The target was a bacterial TfoX N-terminal domain-containing protein.

Target sequence: MPWKKASPSLIELLEKTVVKYPCDRRFMFGSPTFFINNNMFAGVHQDTVILRLSEADRQRIYARYPDVKPFTPMAGRPMKEYAALPENIVKNAAVFGEWLGRSFDFTRSLPPKKSGRKK

Starting nanobody, numbered sequentially along the chain: EVQLVESGGGLVKPGGSLRLSCAASGRTSSIVAMAWFRQAPGKEREFVSAIWWFGYIQYADSVKGRFTISRDNAKNSLYLQMNSLRAEDTAVYYCAARVDWDDSGDEYYFDYWGQGTLVTVSS

In silico complex, binder last:
């Protein structure tokens, strides 16, 4: 399956919107990805912005926006904590801002994750 | 739990080729990435190449254009085709597997490791 680069327009929209949140920016899989306490909360995968959300908020966003799907980078193997937001949702600044904020608040509440391990 | 077994190492002359294999067994359905690392005598282990199940492939700069990583999902196997081998490619090559999607922030972290296969490039 050929790799498709993260959409430059989605990267720009995410970076512009996330700037108001204190977080760590890292470069992963060829695109900017954002972390709090070593927990990822937002990034770009091909043509979607992925957001880490609480279970309750995942249920809400899927019910409210039929085009938002569980992030499934490989068929049949979803990353259940993450929702994939297509461009039409991300371009709506009010909607995207709301859900990015929910993602930040949820991920900030998680226990810090250990970064990098040597075995 | 995942077990990894490498094979295909050996002695080869500079400019030659070798193909490494890594067989995965156990809870292989949870694997999201596999990689090759190598360690030369007296040096730290270094990243060689990785393949992610969503199609992202990485190579270290030192091997780009010479090495090709691939996988066979039906056989739960990982391969490394090594061409145009040089003396500096001499190392023990390790297969590694990751079962955690990348919310750790370290795309070079892997959970399971094989015992390695020796590649010697000698004139």
């Amino acid at each position: 399956m050929p790799w498709k680069k993260a959409s430059p327009s989605l990267i720009e929209l995410l970076e512009k919107t996330v700037v108001k949140y204190p977080c760590d920016r890292r470069f992963m899989f060829g695109s900017p990805t954002f972390f709090i306490n070593n927990n990822m909360f937002a990034g770009v995968h091909q043509d979607t912005v992925i957001l880490r959300l609480s279970e309750a908020d995942r249920q809400r966003i899927y019910a409210r926006y039929p085009d938002v799907k569980p992030f499934t980078p490989m068929a049949g193997r979803p990353m259940k904590e993450y929702a994939a937001l297509p461009e039409n949702i991300v371009k709506n600044a009010a909607v995207f801002g709301e859900w990015l904020g929910r993602s930040f608040d949820f991920t900030r509440s998680l226990p810090p994750k250990k970064s990098g391990r040597k075995k | 739990e995942v077990q990894l077994v490498e094979s295909g190492g050996g002695l080869v002359k500079p400019g030659g080729s070798l193909r490494l294999s890594c067989a995965a067994s156990g809870r292989t359905s949870s694997i999201v990435a596999m990689a090759w690392f190598r360690q030369a005598p007296g040096k730290e282990r270094e990243f060689v190449s990785a393949i992610w199940w969503f199609g992202y492939i990485q190579y270290a700069d030192s091997v780009k254009g010479r090495f090709t990583i691939s996988r066979d999902n039906a056989k739960n196997s990982l391969y490394l085709q090594m061409n145009s081998l040089r003396a500096e490619d001499t190392a023990v090559y390790y297969c590694a597997a990751r079962v955690d999607w990348d919310d750790s922030g370290d795309e070079y972290y892997f959970d399971y490791w094989g015992q390695g296969t020796l590649v010697t490039v000698s004139s």

All structures and binding outcomes here were predictions, with no experimental measurements behind them.

## Trial 1: positions 105 and 107

The nanobody's CDR3 loop received Gly105 to Met and Glu107 to Val, and predicted affinity fell. Neither the starting design nor the variant could be placed reliably on the target, so contacts offered no explanation. The starting design remained the parent.

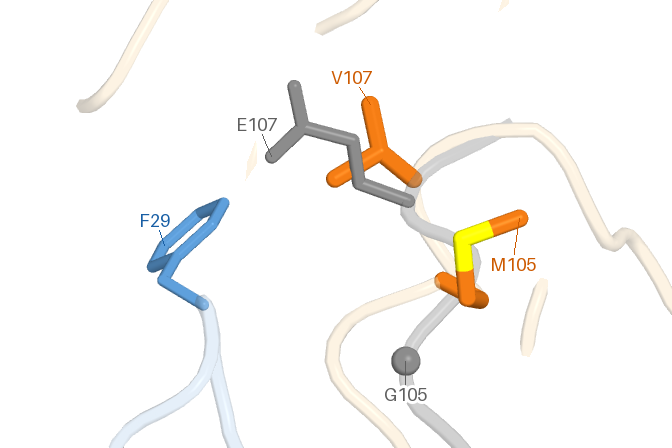
Gly105 to Met and Glu107 to Val near target Phe29, with the old binder laid onto the new pose, old side chains in gray, new ones in orange and target residues in blue. These views use one predicted model apiece and draw its polar contacts as dashes; the text counts only contacts that most of the models share.

## Trial 2: positions 53 and 104

With Trp53 to Phe in CDR2 and Ser104 to Gly in CDR3, predicted affinity rose. A credible pose emerged, in which Phe53 rested against target Met74 and the Gly104 backbone hydrogen-bonded to target Arg26. Aromatic rings pair well with methionine, and glycine may have let the loop turn more easily toward the arginine, although the two effects could not be separated. Both edits were carried forward.

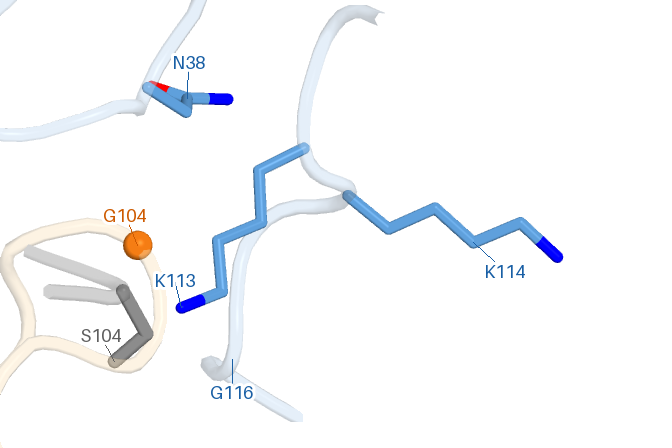
Ser104 to Gly, shown with target Asn38, Lys113, Lys114 and Gly116.

## Trial 3: positions 52 and 102

Trp52 to Tyr in CDR2, together with Asp102 to Tyr in CDR3, was disfavored by the calculation. In the parent, Trp52 lay against target Phe29, while Asp102 formed salt bridges with target Arg52 and Lys113 and a hydrogen bond to target Tyr82. The variant had no dependable pose. Removing a carboxylate paired with basic residues was a plausible cause, though not an isolated one. The parent was kept.

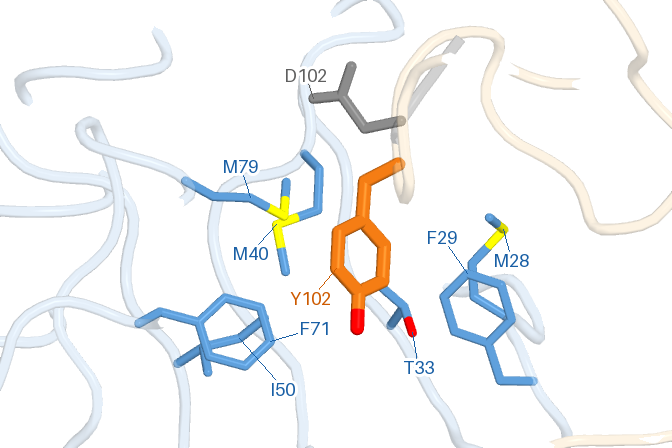
Asp102 to Tyr, with target residues including Phe29, Met40, Ile50 and Phe71.

## Trial 4: positions 53 and 104

Predicted affinity was lower after Phe53 to Met and Gly104 to Ser. These positions had supplied the ring against target Met74 and the backbone hydrogen bond to target Arg26, and the variant's placement became uncertain. A flexible methionine may have packed less well than the ring, or serine may have restricted the loop. Neither edit was retained.

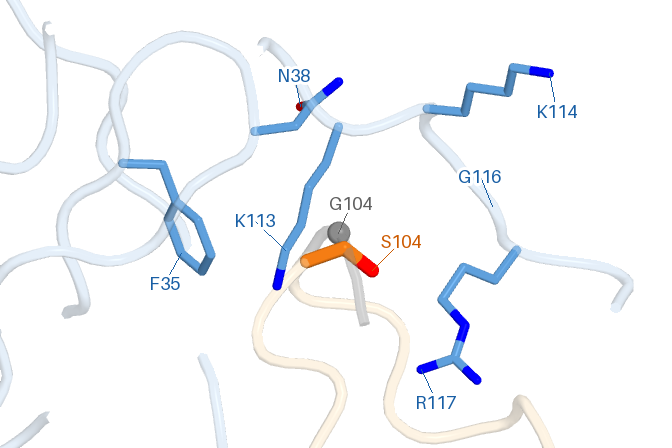
Gly104 to Ser among target Phe35, Asn38, Lys113, Lys114, Gly116 and Arg117.

## Trial 5: positions 101, 103 and 107

Three CDR3 edits, Trp101 to Tyr, Asp103 to Gly and Glu107 to Pro, together raised predicted affinity. Trp101 had contacted target Pro73, Met74 and Met79. Tyr101 instead sat among target Phe29, Met40, Ile50, Phe71, Met79 and Tyr82, suggesting that the smaller ring fitted this hydrophobic pocket better. Its neighbor Asp102 gained packing against target Phe35 and a hydrogen bond to the backbone of target Met40.

Binder position 103 only grazed the target before and after. Pro107 made no lasting contact, whereas Glu107 had touched target Met28 and hydrogen-bonded to the backbone of target Phe29. Hydrogen bonds between the binder's Ser30 backbone and target Arg77, and between binder Tyr56 and the target's Gly30 backbone, also disappeared. The gains around the pocket may have outweighed these losses. All three edits entered the parent.

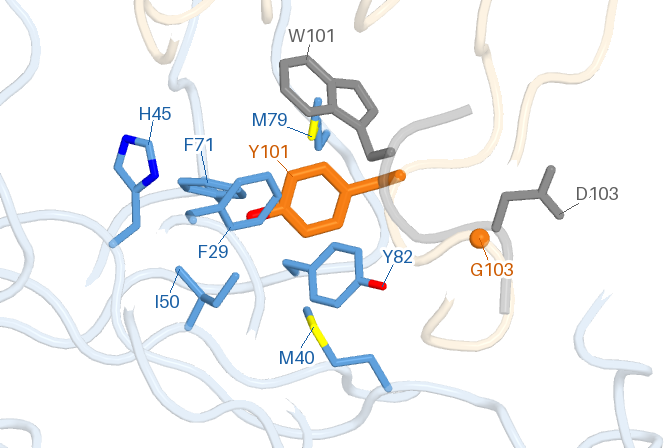
Trp101 to Tyr and Asp103 to Gly, with target residues including Phe29, Met40, Ile50, Phe71, Met79 and Tyr82.

## Trial 6: positions 29 and 101

Ser29 to Arg in CDR1 was combined with Tyr101 to Ala, and predicted affinity fell sharply. The Ser29 backbone had hydrogen-bonded to target Arg77, and Tyr101 had occupied the hydrophobic pocket. No reliable pose remained. Alanine's methyl group was probably too small to replace the ring, and the new arginine may also have been repelled by target Arg77. Both edits were dropped.

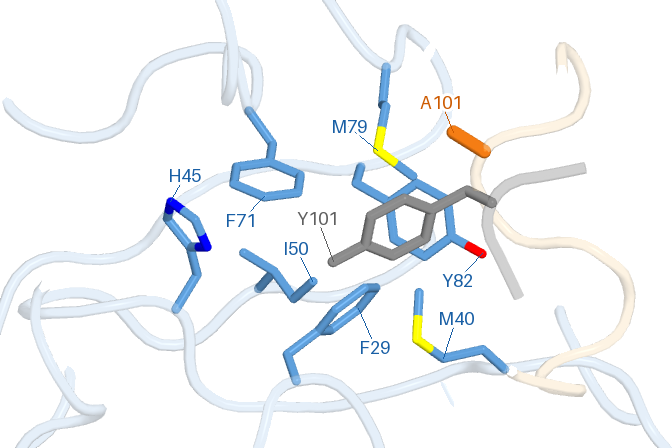
Tyr101 to Ala, shown with target Phe29, Met40, His45, Ile50, Phe71, Met79 and Tyr82.

## Trial 7: positions 52 and 101

The pair Trp52 to Tyr and Tyr101 to Phe was favored by the calculation. Tyr52 preserved the contact with target Phe29, Phe101 kept the same pocket neighbors, and binder Tyr56 gained packing against target Gly30. Shedding a hydroxyl at 101 may have made burial in a largely nonpolar site easier, though either edit could have contributed. The acceptance of Tyr52 here also pointed to Asp102 to Tyr as the likelier liability in trial 3. This variant became the parent.

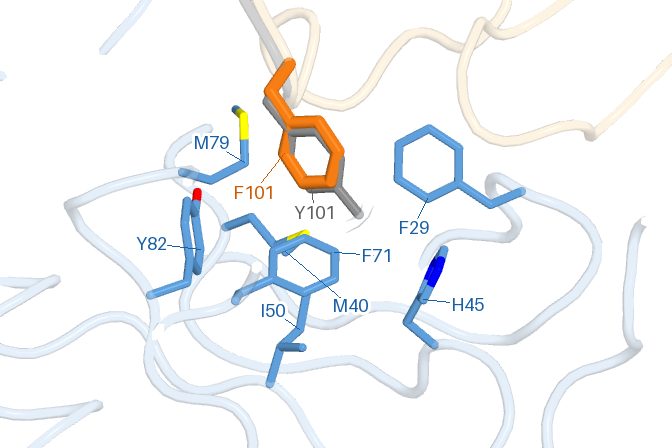
Tyr101 to Phe among target Phe29, Met40, His45, Ile50, Phe71, Met79 and Tyr82.

## Trial 8: position 100

After the single CDR3 edit Asp100 to Arg, predicted affinity was much lower. Asp100 had formed a salt bridge with target Lys113, while Arg100 merely brushed target Lys114. Binder Phe101 also lost contact with target Tyr82, and the backbone hydrogen bond to target Arg26 moved from binder Gly104 to Gly105. Reversing the charge beside these lysines probably replaced attraction with repulsion and disturbed the loop. Asp100 stayed.

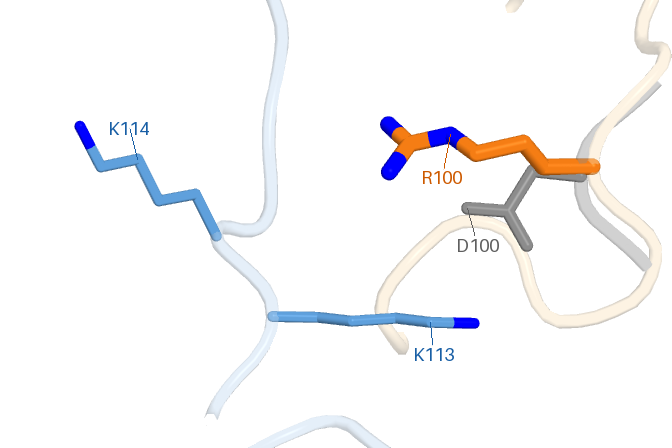
Asp100 to Arg beside target Lys113 and Lys114.

## Trial 9: positions 52, 56 and 100

Tyr52 to Lys, Tyr56 to Leu and Asp100 to Ser were strongly disfavored as a set. Both CDR2 tyrosines had leaned on target Phe29, with Tyr56 also reaching target Trp3 and Gly30, and Asp100 had paired with target Lys113. The variant could not be positioned with confidence. Aromatic packing and charge pairing were probably weakened together, in unknown proportions. The parent was unchanged.

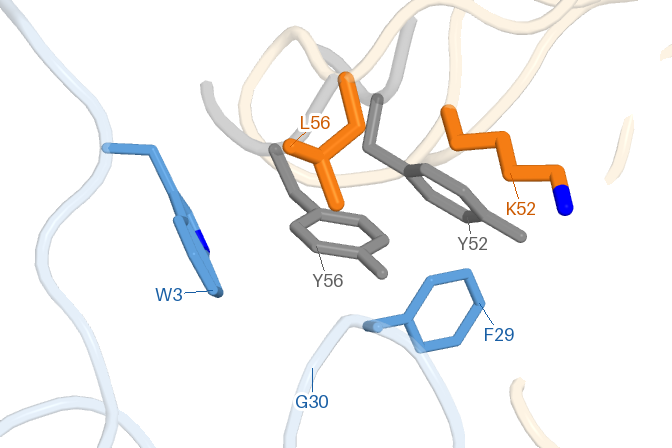
Tyr52 to Lys and Tyr56 to Leu near target Trp3, Phe29 and Gly30.

## Trial 10: position 33

Predicted affinity was higher with Ala33 to Gly alone. Neither residue at this CDR1 position made a persistent target contact, but the adjacent Val32 gained packing against target Met74. The benefit therefore seemed indirect, perhaps because removing the methyl group gave the loop room or freedom to settle. Gly33 was carried forward.

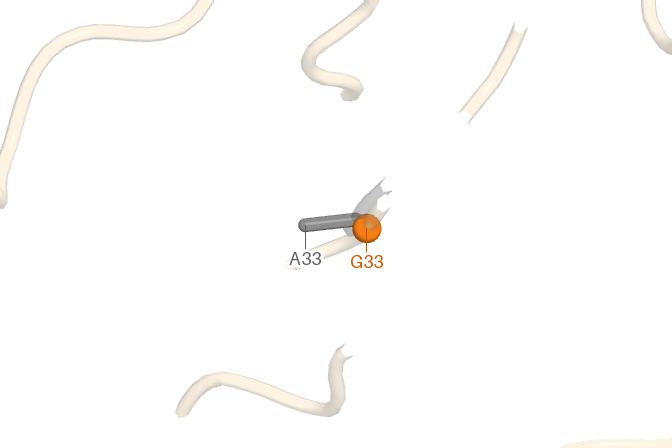
Ala33 to Gly, with no target residue close enough to be drawn.

## Trial 11: positions 54 and 101

Phe54 to Val in CDR2 and Phe101 to Tyr brought a large fall in predicted affinity. Phe54 had spanned target Trp3, Phe29, His45 and Pro73. Val54 kept target Phe29 and Pro73 and picked up Phe71, but no longer reached Trp3 or His45. Binder Val32 also lost its packing against target Met74.

Tyr101 had the same pocket neighbors as Phe101 and had served in an earlier parent, so the shorter side chain at 54 was the stronger suspect, although the restored hydroxyl may have added a cost. Neither edit was kept.

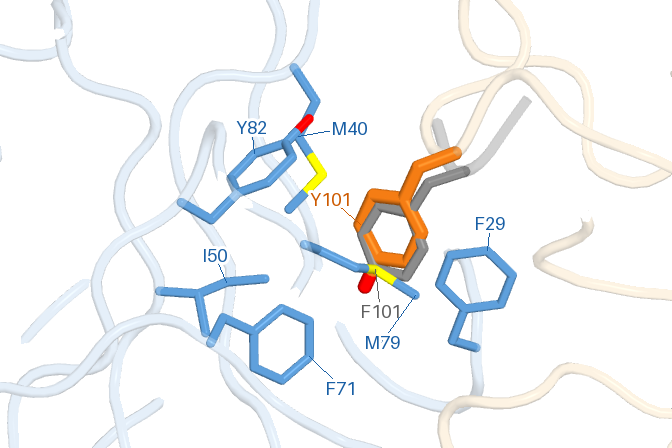
Phe101 to Tyr, shown with target Phe29, Met40, Ile50, Phe71, Met79 and Tyr82.

## Trial 12: positions 56 and 106

When Tyr56 to Glu was paired with Asp106 to Tyr, predicted affinity fell steeply. Tyr56 had covered target Trp3, Phe29 and Gly30 and, in this parent, hydrogen-bonded to the Gly30 backbone. Asp106 in CDR3 had only skimmed target Met28 and Gly116. The variant lacked a trustworthy pose, but a carboxylate seemed a poor substitute for a ring on that aromatic patch. The added bulk at 106 could not be assessed separately, and the parent stood.

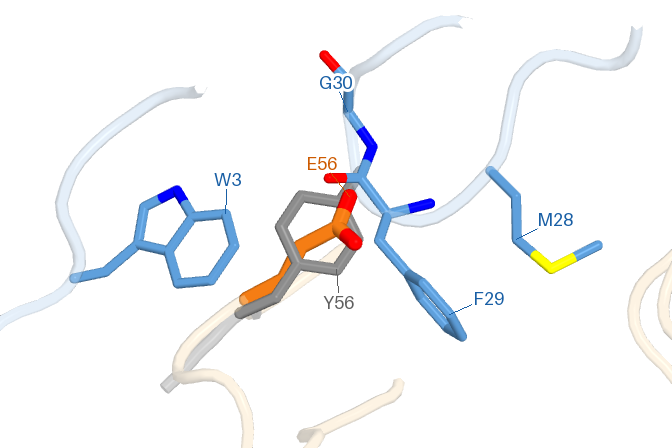
Tyr56 to Glu near target Trp3, Met28, Phe29 and Gly30, with the variant laid onto the parent's pose.

## Trial 13: positions 101 and 102

The variant with Phe101 to Lys and Asp102 to Glu had far lower predicted affinity. Phe101 had filled the pocket, while Asp102 had engaged target Phe35, Met40, Arg52 and Lys113. No convincing pose survived. Burying lysine's charge among nonpolar residues would probably be costly, and glutamate, though still acidic, may have been too long for aspartate's network of bonds. Both edits were discarded.

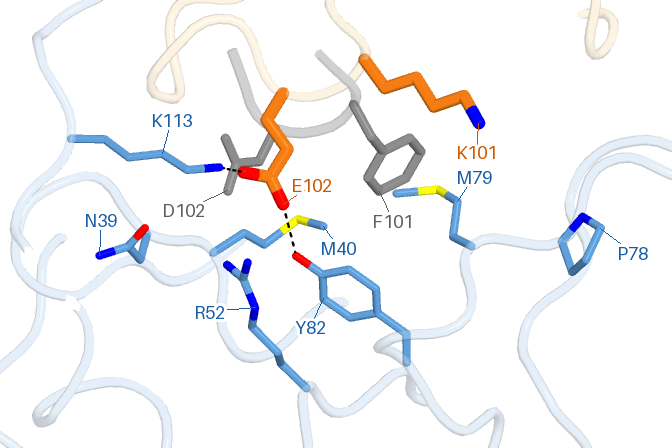
Phe101 to Lys and Asp102 to Glu, with target residues including Met40, Arg52, Met79, Tyr82 and Lys113.

## Trial 14: positions 30, 32 and 104

Ser30 to Met, Val32 to Gln and Gly104 to Ser were heavily disfavored by the calculation. Val32 had nestled against target Met74 and Met79. Ser30 had made only glancing contact with target Arg77, as had Gly104 with target Arg26, Phe35, Asn38 and the stretch from Lys113 to Gly116. The variant's pose was unresolved. Polar glutamine may have suited the methionines poorly, and serine may have constrained CDR3. None of the edits was adopted.

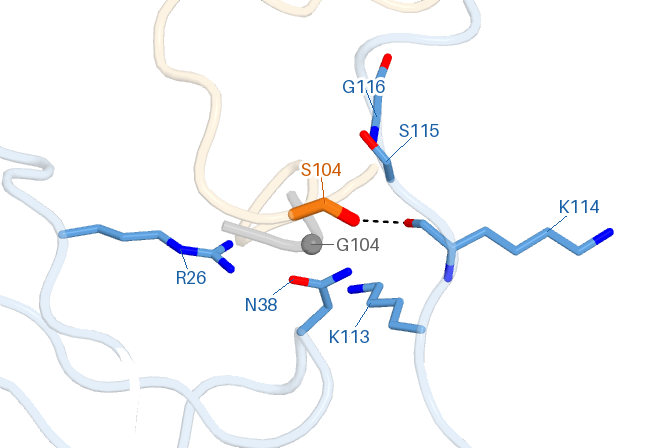
Gly104 to Ser near target Arg26, Asn38 and Lys113 through Gly116.

## Trial 15: positions 30 and 104

With Ser30 to Asp and Gly104 to Ser, predicted affinity was much lower. Asp30, like serine, scarcely reached target Arg77. Ser104 engaged the target more than glycine had, bonding through its backbone to target Arg26, hydrogen-bonding to the backbone of target Lys114 and resting against target Ser115. Elsewhere, binder Tyr56 lost its packing against target Gly30. These contacts did not readily explain so large a fall. The parent was retained.

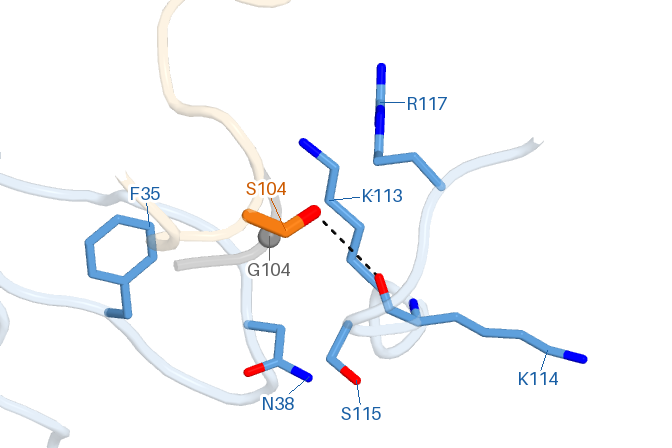
Gly104 to Ser, shown with target Phe35, Asn38, Lys113, Lys114, Ser115 and Arg117.

## Final design

The best design came from trial 10 and differed from the start by Ala33 to Gly, Trp52 to Tyr, Trp53 to Phe, Trp101 to Phe, Asp103 to Gly, Ser104 to Gly and Glu107 to Pro. Its predicted affinity was far higher than the starting design's, and its interface was modelled with moderate confidence.

Final sequence: EVQLVESGGGLVKPGGSLRLSCAASGRTSSIVGMAWFRQAPGKEREFVSAIYFFGYIQYADSVKGRFTISRDNAKNSLYLQMNSLRAEDTAVYYCAARVDFDGGGDPYYFDYWGQGTLVTVSS

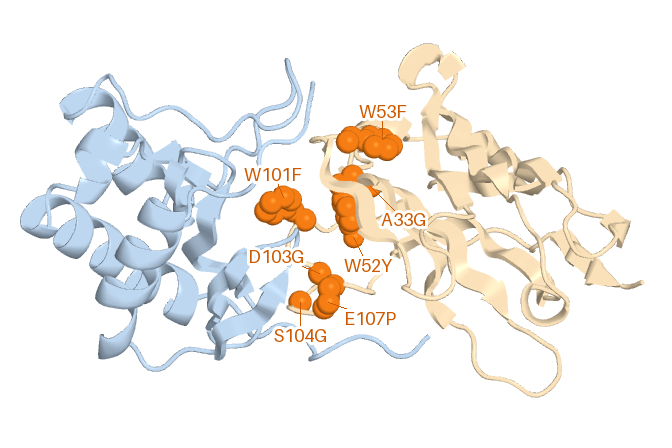
The final complex, with the target in pale blue, the binder in pale orange and side chains that differ from the start as orange spheres.

## What the predictions favored

The predictions favored a single aromatic ring at binder position 101, phenylalanine in the best design, within the target pocket of Phe29, Met40, Ile50, Phe71, Met79 and Tyr82. Aspartates flanked it, Asp100 pairing with target Lys113 and Asp102 with target Arg52 and Lys113. In CDR2, aromatics at 52, 54 and 56 covered the patch around target Phe29 and Trp3, while binder Phe53 and Val32 gave target Met74 nonpolar partners. At the edges, the CDR1 backbone bonded to target Arg77, binder Gly105 to target Arg26 and binder Tyr109 to target Arg117, and binder Pro107 had come to rest against target Met28.

Glycine was favored at binder position 33 and probably at 104, where every return to serine was disfavored, though always alongside other edits. The clearest thing to avoid was arginine at 100. Combined edits also argued against alanine or lysine at 101, replacing Asp102, a polar residue at 32 and removing the CDR2 rings.